Minibinder variants against a bacterial gamma carbonic anhydrase family protein

Target sequence: MGAIGPDVILNKPAYVHESAWLYGKVRVEEGASIWINAVARAEHQEIVIGAYSNIQDFAMLHIGDRTPTIIGSHCSITHHCTIHGCTIGDNCLIGINATIMDGCVIGENSIIGGHTFLKEGTIIPPNSIVTGVPGKVTRTQNNFVRNRINAYMYFRNAIAYRGGDFRDWAKENMPAELMAEMQRLSGLVGE

Starting binder sequence: SDKDNINFFAALIEVVFKYRRDGSGSLSIDEIRDEAKTVLKEKYGVDDDIDDEDVEIVLNSFF

All structures and binding effects here were computed, not measured, and should be read as predictions.

1. The swaps F9Q+R21Y were made in the starting binder, which served as the reference. F9 lay against target R146, I149 and M182, and R21 hydrogen-bonded to the backbone of target E172. Predicted affinity fell sharply, and the pair was dropped. The variant could not be placed reliably on the target. A polar glutamine may have suited the largely hydrophobic patch poorly, but the effects of the two swaps could not be separated.

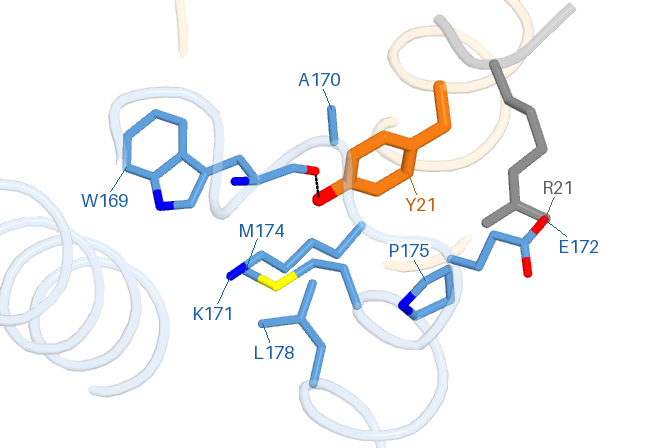
Binder swap R21Y, with the old side chain in gray, the new one in orange and target residues including K171, E172 and P175 in blue. Here and below, any dashes link polar atoms that lie close in one sampled model; the description keeps to bonds found in a majority of the models.

2. I13V shortened a side chain in binder helix 1 that rested on target M179 and M182. Modeled binding was better than that of the reference, and this variant took its place. V13 only grazed target L178 and M179. Elsewhere, binder D2 reached target V189, binder R21 met target P175, and binder D54 formed a salt bridge with target R146, while binder A10 and F17 lost some contacts. The smaller residue may have let the binder settle differently.

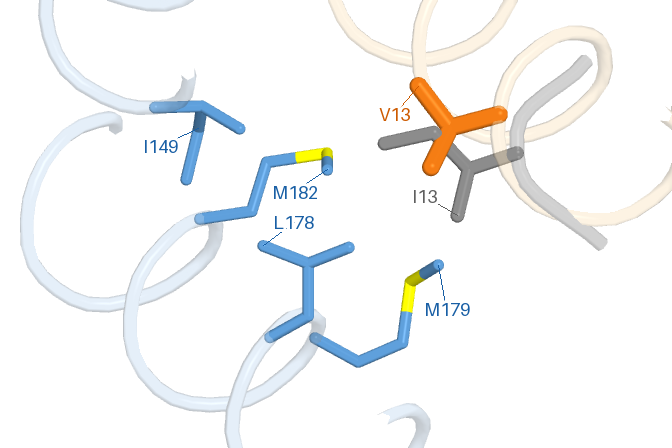
Binder swap I13V beside target I149, L178, M179 and M182.

3. Y44M replaced a tyrosine in binder helix 2 that brushed target M179. The swap was predicted to weaken binding and was not kept. M44 had no consistent partner on the target, and binder D2 and F63 lost touch with target V189 and I149, respectively. The tyrosine may have helped position the binder despite its light contact.

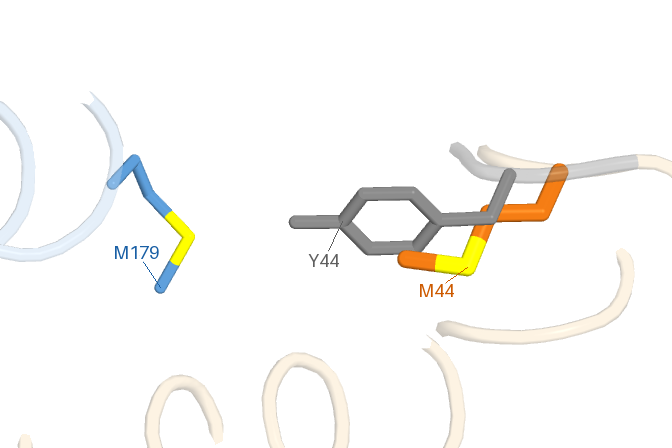
Binder swap Y44M shown with target M179.

4. I6Y put an aromatic ring in binder helix 1, where isoleucine touched target V145, M182 and S186. The modeled complex was likely looser than with the reference, so I6 stayed. Y6 still met target M182 and S186 but not V145, while binder F8 picked up target R146. The compact, branched isoleucine probably fitted this spot better than a long, flat side chain.

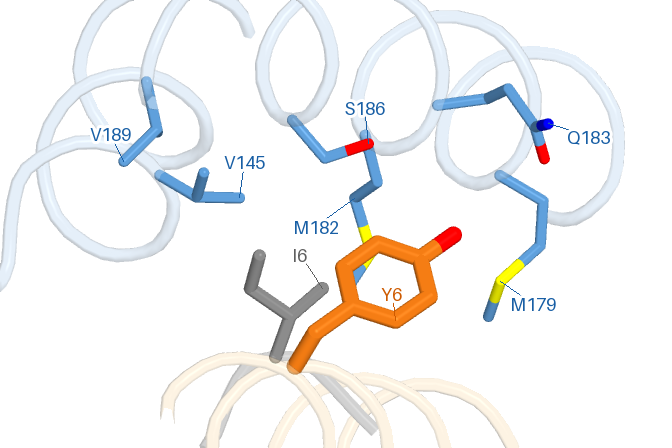
Binder swap I6Y among target residues including V145, M182 and S186.

5. F62D placed a carboxylate near the binder's C-terminus, where phenylalanine nestled against target L93, I111, R146 and N150. It was predicted to make a much looser binder and was discarded. No dependable bound arrangement emerged. Even with target R146 nearby, aspartate probably could not make up for the lost ring or the cost of burying a charge beside aliphatic residues.

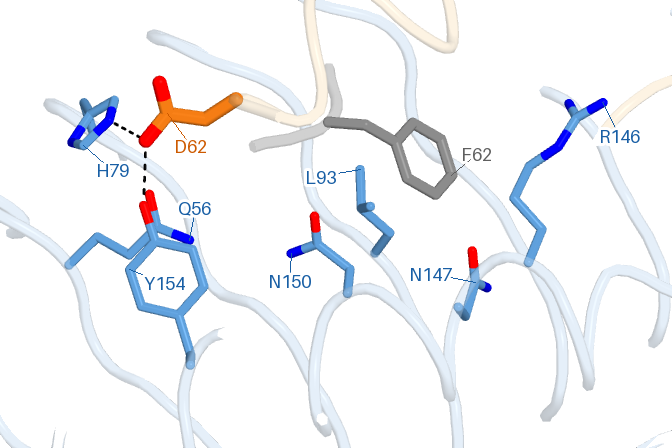
Binder swap F62D with target residues including L93, R146 and N150.

6. V13L enlarged the binder residue that lightly touched target L178 and M179. In the predictions it seemed to hurt binding, and valine was retained. L13 made only glancing contact with target I149, L178 and M182. Binder F8 and F17 gained contacts, but binder R21 traded target P175 for a hydrogen bond to the target E172 backbone, and binder F63 left target I149. This partly resembled the starting interface, suggesting that extra bulk undid the seating valine allowed.

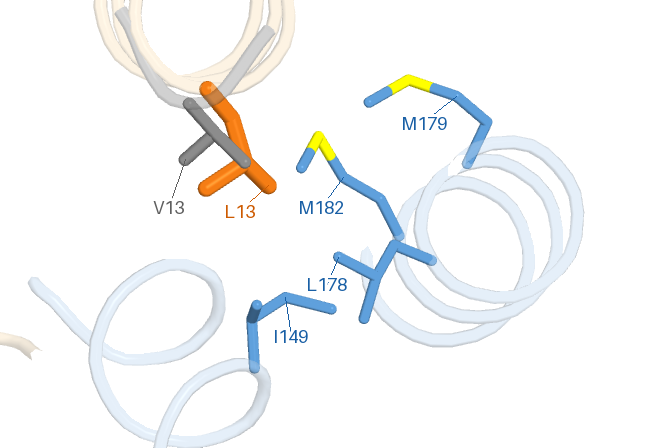
Binder swap V13L next to target I149, L178, M179 and M182.

7. R21W+D51Y exchanged two charged binder residues for aromatics. R21 hydrogen-bonded to the backbone of target K171 and leaned on target P175, while loop residue D51 formed a salt bridge with target R139. Computed affinity decreased greatly, and neither swap was kept. W21 lay on target A170 and Y51 on target R139, without the former polar bonds. Binder F62 also shifted from target L93, I111 and R146 to M153. Any of these changes could have contributed.

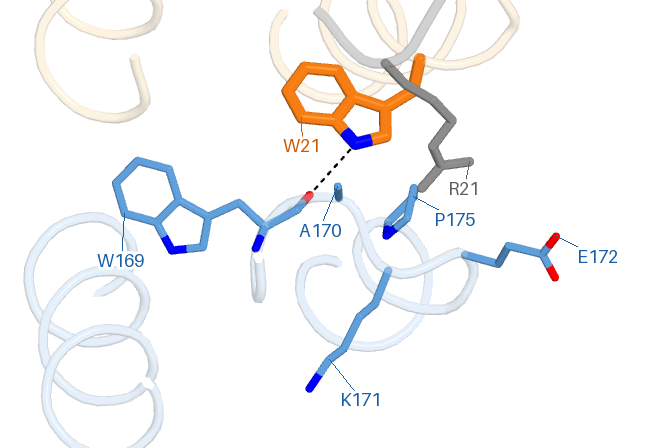
Binder swap R21W near target W169, A170, K171, E172 and P175.

8. E53Y replaced a glutamate in binder helix 3 that formed a salt bridge with target R139. Predicted binding was worse than that of the reference, which stood. Y53 touched target I129, T131 and R139 and hydrogen-bonded to target T138, yet binder D2, R21 and F63 lost their respective contacts with target V189, P175 and I149. Accommodating the ring on the target's strands may have cost more across the interface than it gained locally.

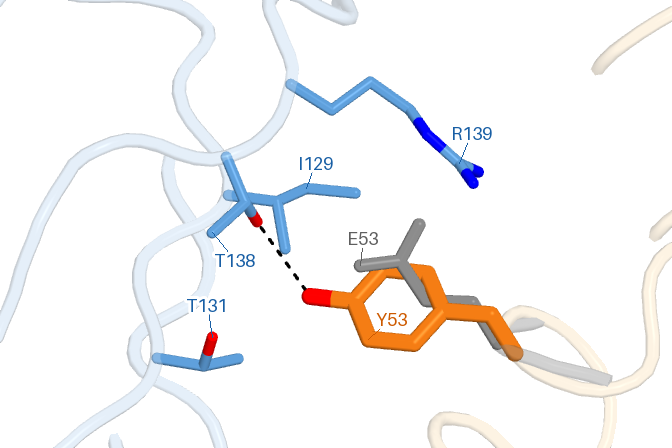
Binder swap E53Y with target I129, T131, T138 and R139.

9. R21L+E53L introduced two leucines. Binder R21 engaged the target's K171 backbone and P175, and binder E53 paired with target R139. With both swaps, binding was expected to improve, and the variant became the reference. L21 skimmed target W169, A170 and P175, L53 sat on target T131, and the backbone of binder F63 gained a hydrogen bond to target Y154. Leucine may have suited the strand surface without the bulk of tyrosine, though neither swap was tested alone.

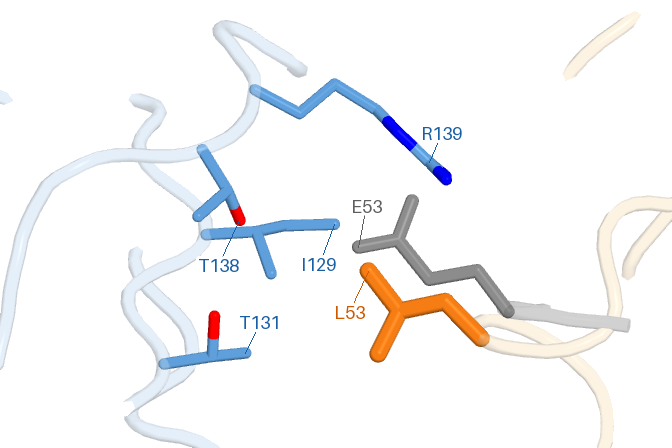
Binder swap E53L beside target I129, T131, T138 and R139.

10. F9L removed the ring in binder helix 1 that lay against target R146, I149 and M182. The predicted complex was likely far looser than with the reference, so F9 remained. The variant had no trustworthy placement on the target. Hydrophobic character alone was apparently not enough, and the broad face of phenylalanine may have been needed to span this patch.

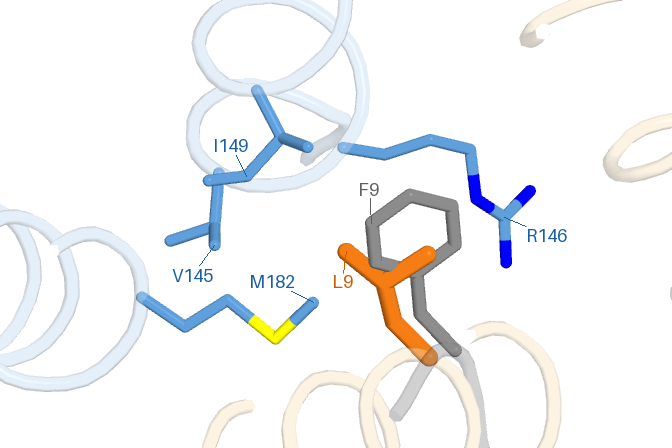
Binder swap F9L among target V145, R146, I149 and M182.

11. S61G removed a side chain in binder helix 3 that touched target G95 and hydrogen-bonded to the backbone of target I96. As modeled, it likely made a looser binder, and it was set aside. G61 had only faint contact with target T78, L93, G95, I96 and N150, while binder N60 formed a backbone-to-backbone hydrogen bond with target I96. That bond apparently did not offset the missing hydroxyl or glycine's added flexibility.

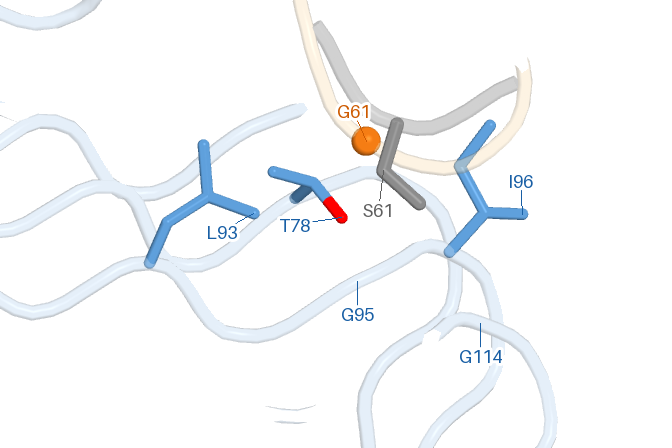
Binder swap S61G with target T78, L93, G95, I96 and G114.

12. I57M changed a residue of binder helix 3 that rested against target I111. The swap seemed to hurt predicted binding and was not carried forward. M57 still met target I111, and binder L21 moved onto target P175, but binder D2 and S61 lost target V189 and G95, respectively. The local contacts did not explain the result, although the stiffer isoleucine may have held the helix more precisely.

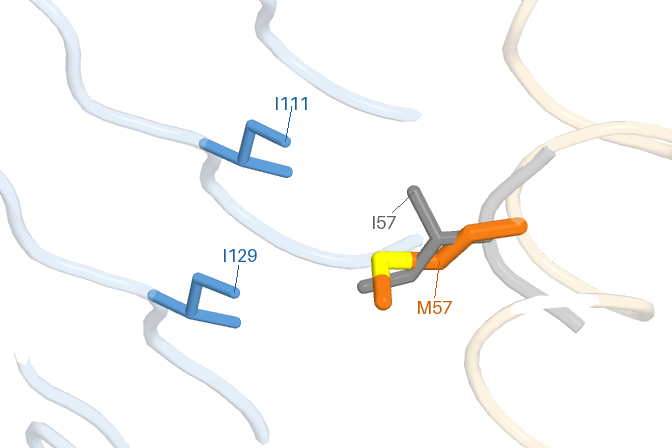
Binder swap I57M next to target I111 and I129.

13. Y44W enlarged the aromatic residue in binder helix 2 that just reached target M179. Predicted affinity decreased relative to the reference, and tyrosine stayed. W44 made no lasting target contact, although binder V13 gained target M182 and binder L21 gained target P175. Like methionine, tryptophan lost the light touch on target M179, but so small a contact offered only a weak explanation.

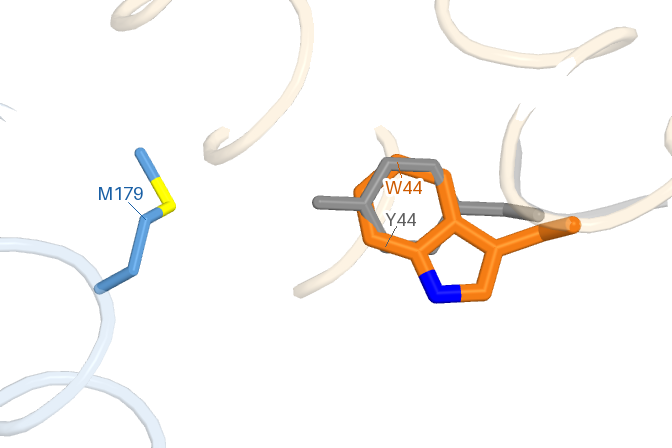
Binder swap Y44W shown with target M179.

14. L21R+V46I restored arginine where binder L21 skimmed target W169, A170 and P175, and altered a binder loop residue with no regular target contact. Computed binding was better than that of the reference, and both swaps were carried forward. R21 hydrogen-bonded to the backbones of target W169, A170 and K171 and lay along target A170 and P175, while binder I46 still had no steady partner. Arginine suits exposed backbone carbonyls, making it a plausible contributor, but an indirect effect of V46I could not be excluded.

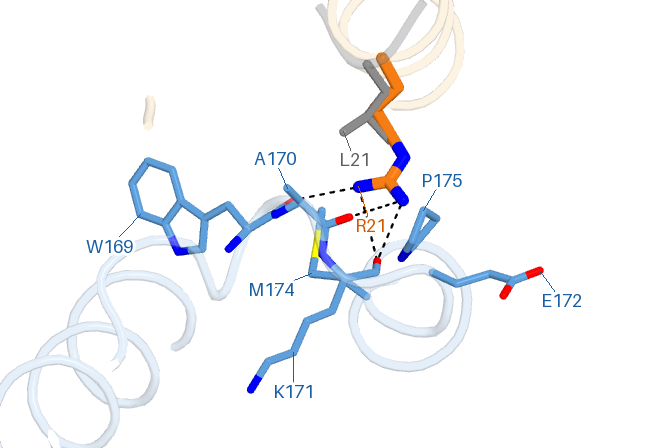
Binder swap L21R near target residues including W169, A170, K171 and P175.

15. S61L put a larger, nonpolar side chain where binder S61 sat against target G95 and hydrogen-bonded to the target I96 backbone. Binding was predicted to weaken greatly, and the reference was unchanged. No reliable complex was obtained. Leucine could not supply the side-chain hydrogen bond and probably crowded the target loop. Together with S61G, this suggested a site suited to a small hydroxyl-bearing residue.

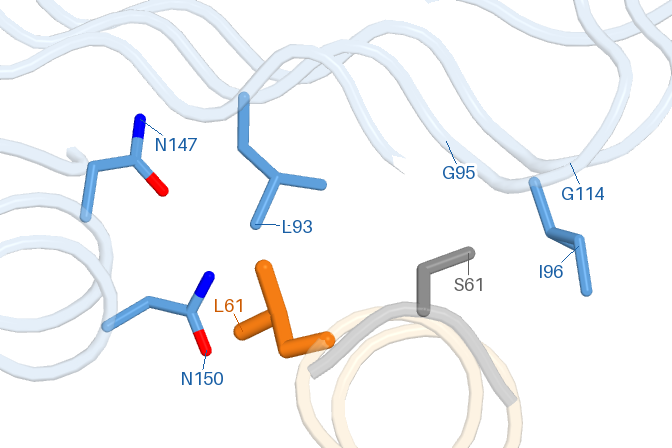
Binder swap S61L, overlaid on the reference pose, with target residues including L93, G95 and I96.

16. F17M replaced a ring in binder helix 1 that contacted target M153, M174 and L178. The modeled complex was likely tighter, and this variant became the reference. M17 kept only target M174. Binder R21 also reached target M174 while giving up its hydrogen bond to target A170, and binder F63 lost target L178. The contacts did not readily explain the gain, though flexible methionine may have eased the fit around the neighboring arginine.

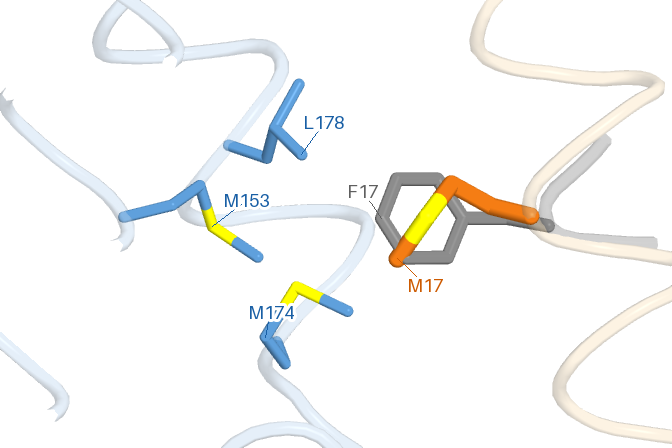
Binder swap F17M beside target M153, M174 and L178.

17. I6S+R21D altered both ends of binder helix 1. I6 touched target V145, M182 and S186, while R21 hydrogen-bonded to the target W169 and K171 backbones and lay against target A170, M174 and P175. The pair was predicted to make a far looser binder and was dropped. Its position on the target was uncertain. Serine probably gave up hydrophobic packing, and aspartate could not donate hydrogen bonds to carbonyls, but the share of each was unknown.

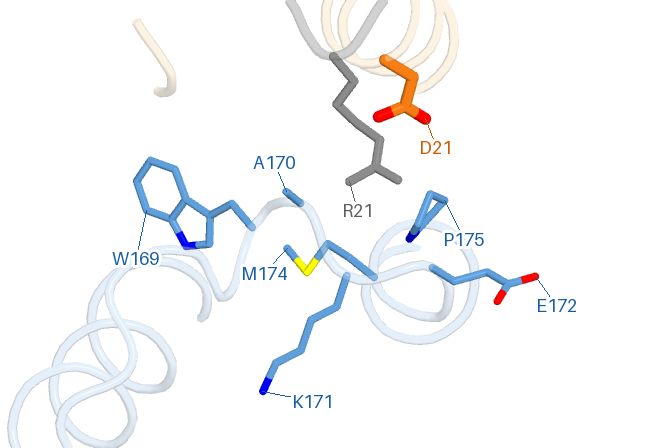
Binder swap R21D with target residues including W169, K171, M174 and P175.

18. V13F+F63Y enlarged two binder residues. V13 rested on target L178 and M179. The terminal F63 sat among target I149, N150, M153 and W169, with its backbone hydrogen-bonded to target N150 and Y154. In the predictions the pair seemed to hurt binding badly, and it was not kept. No convincing bound structure resulted. Crowding at binder position 13 would fit the isoleucine and leucine results, although a hydroxyl in the mostly nonpolar surroundings of binder position 63 may also have been costly.

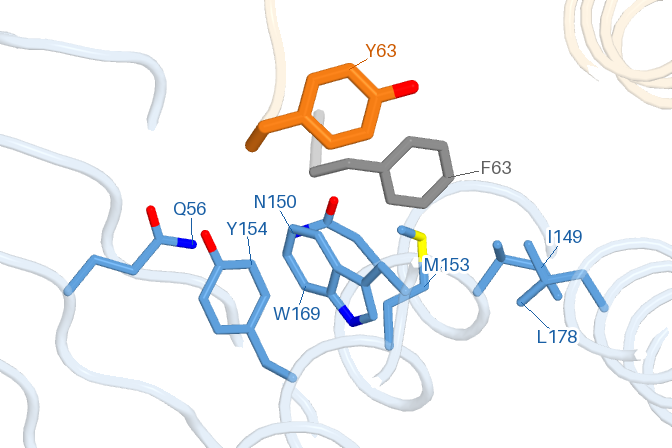
Binder swap F63Y among target residues including I149, N150, M153, Y154 and W169.

The best design overall was variant 16, which carried I13V+F17M+V46I+E53L relative to the start, with arginine back at position 21. It was predicted to bind far better than the starting binder, and its interface was modeled with confidence.

Final binder sequence: SDKDNINFFAALVEVVMKYRRDGSGSLSIDEIRDEAKTVLKEKYGIDDDIDDLDVEIVLNSFF

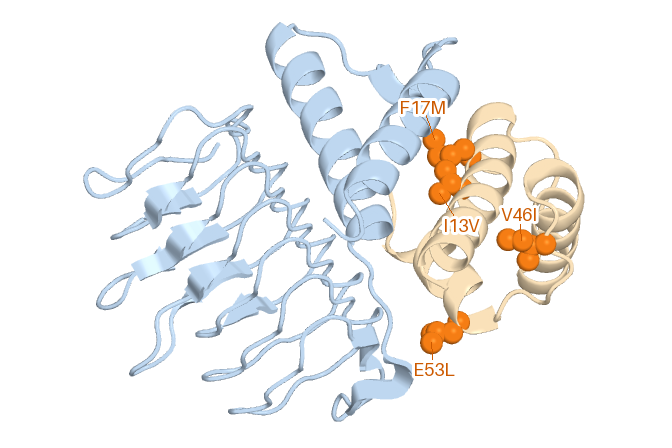
The whole final complex, with the target in pale blue, the binder in pale orange and side chains that differ from the start as orange spheres.

For this target, the predictions favored a binder anchored by phenylalanines: F9 against target R146, I149 and M182, and F62 against target L93, I111, R146 and N150. Binder F63 also sat in the interface, though it was never changed alone. Along the target's methionine-rich surface, they favored isoleucine at binder position 6, a small valine at 13 and methionine at 17, with tyrosine retained at 44. Near the target's I111 and G95–I96 loop residues, they favored isoleucine at binder position 57 and a small hydrogen-bonding serine at 61.

At the edges, the best model used binder R21 to hydrogen-bond to the target backbone at W169 and K171, binder D51 and D54 to pair with target R139, and D54 also with target R146. Support for binder R21, I46 and L53 came only from paired swaps. The predictions argued against removing the rings at binder positions 9 or 62, adding bulk at 6, 13 or 61, stripping the side chain from 61, or placing tyrosine at 53.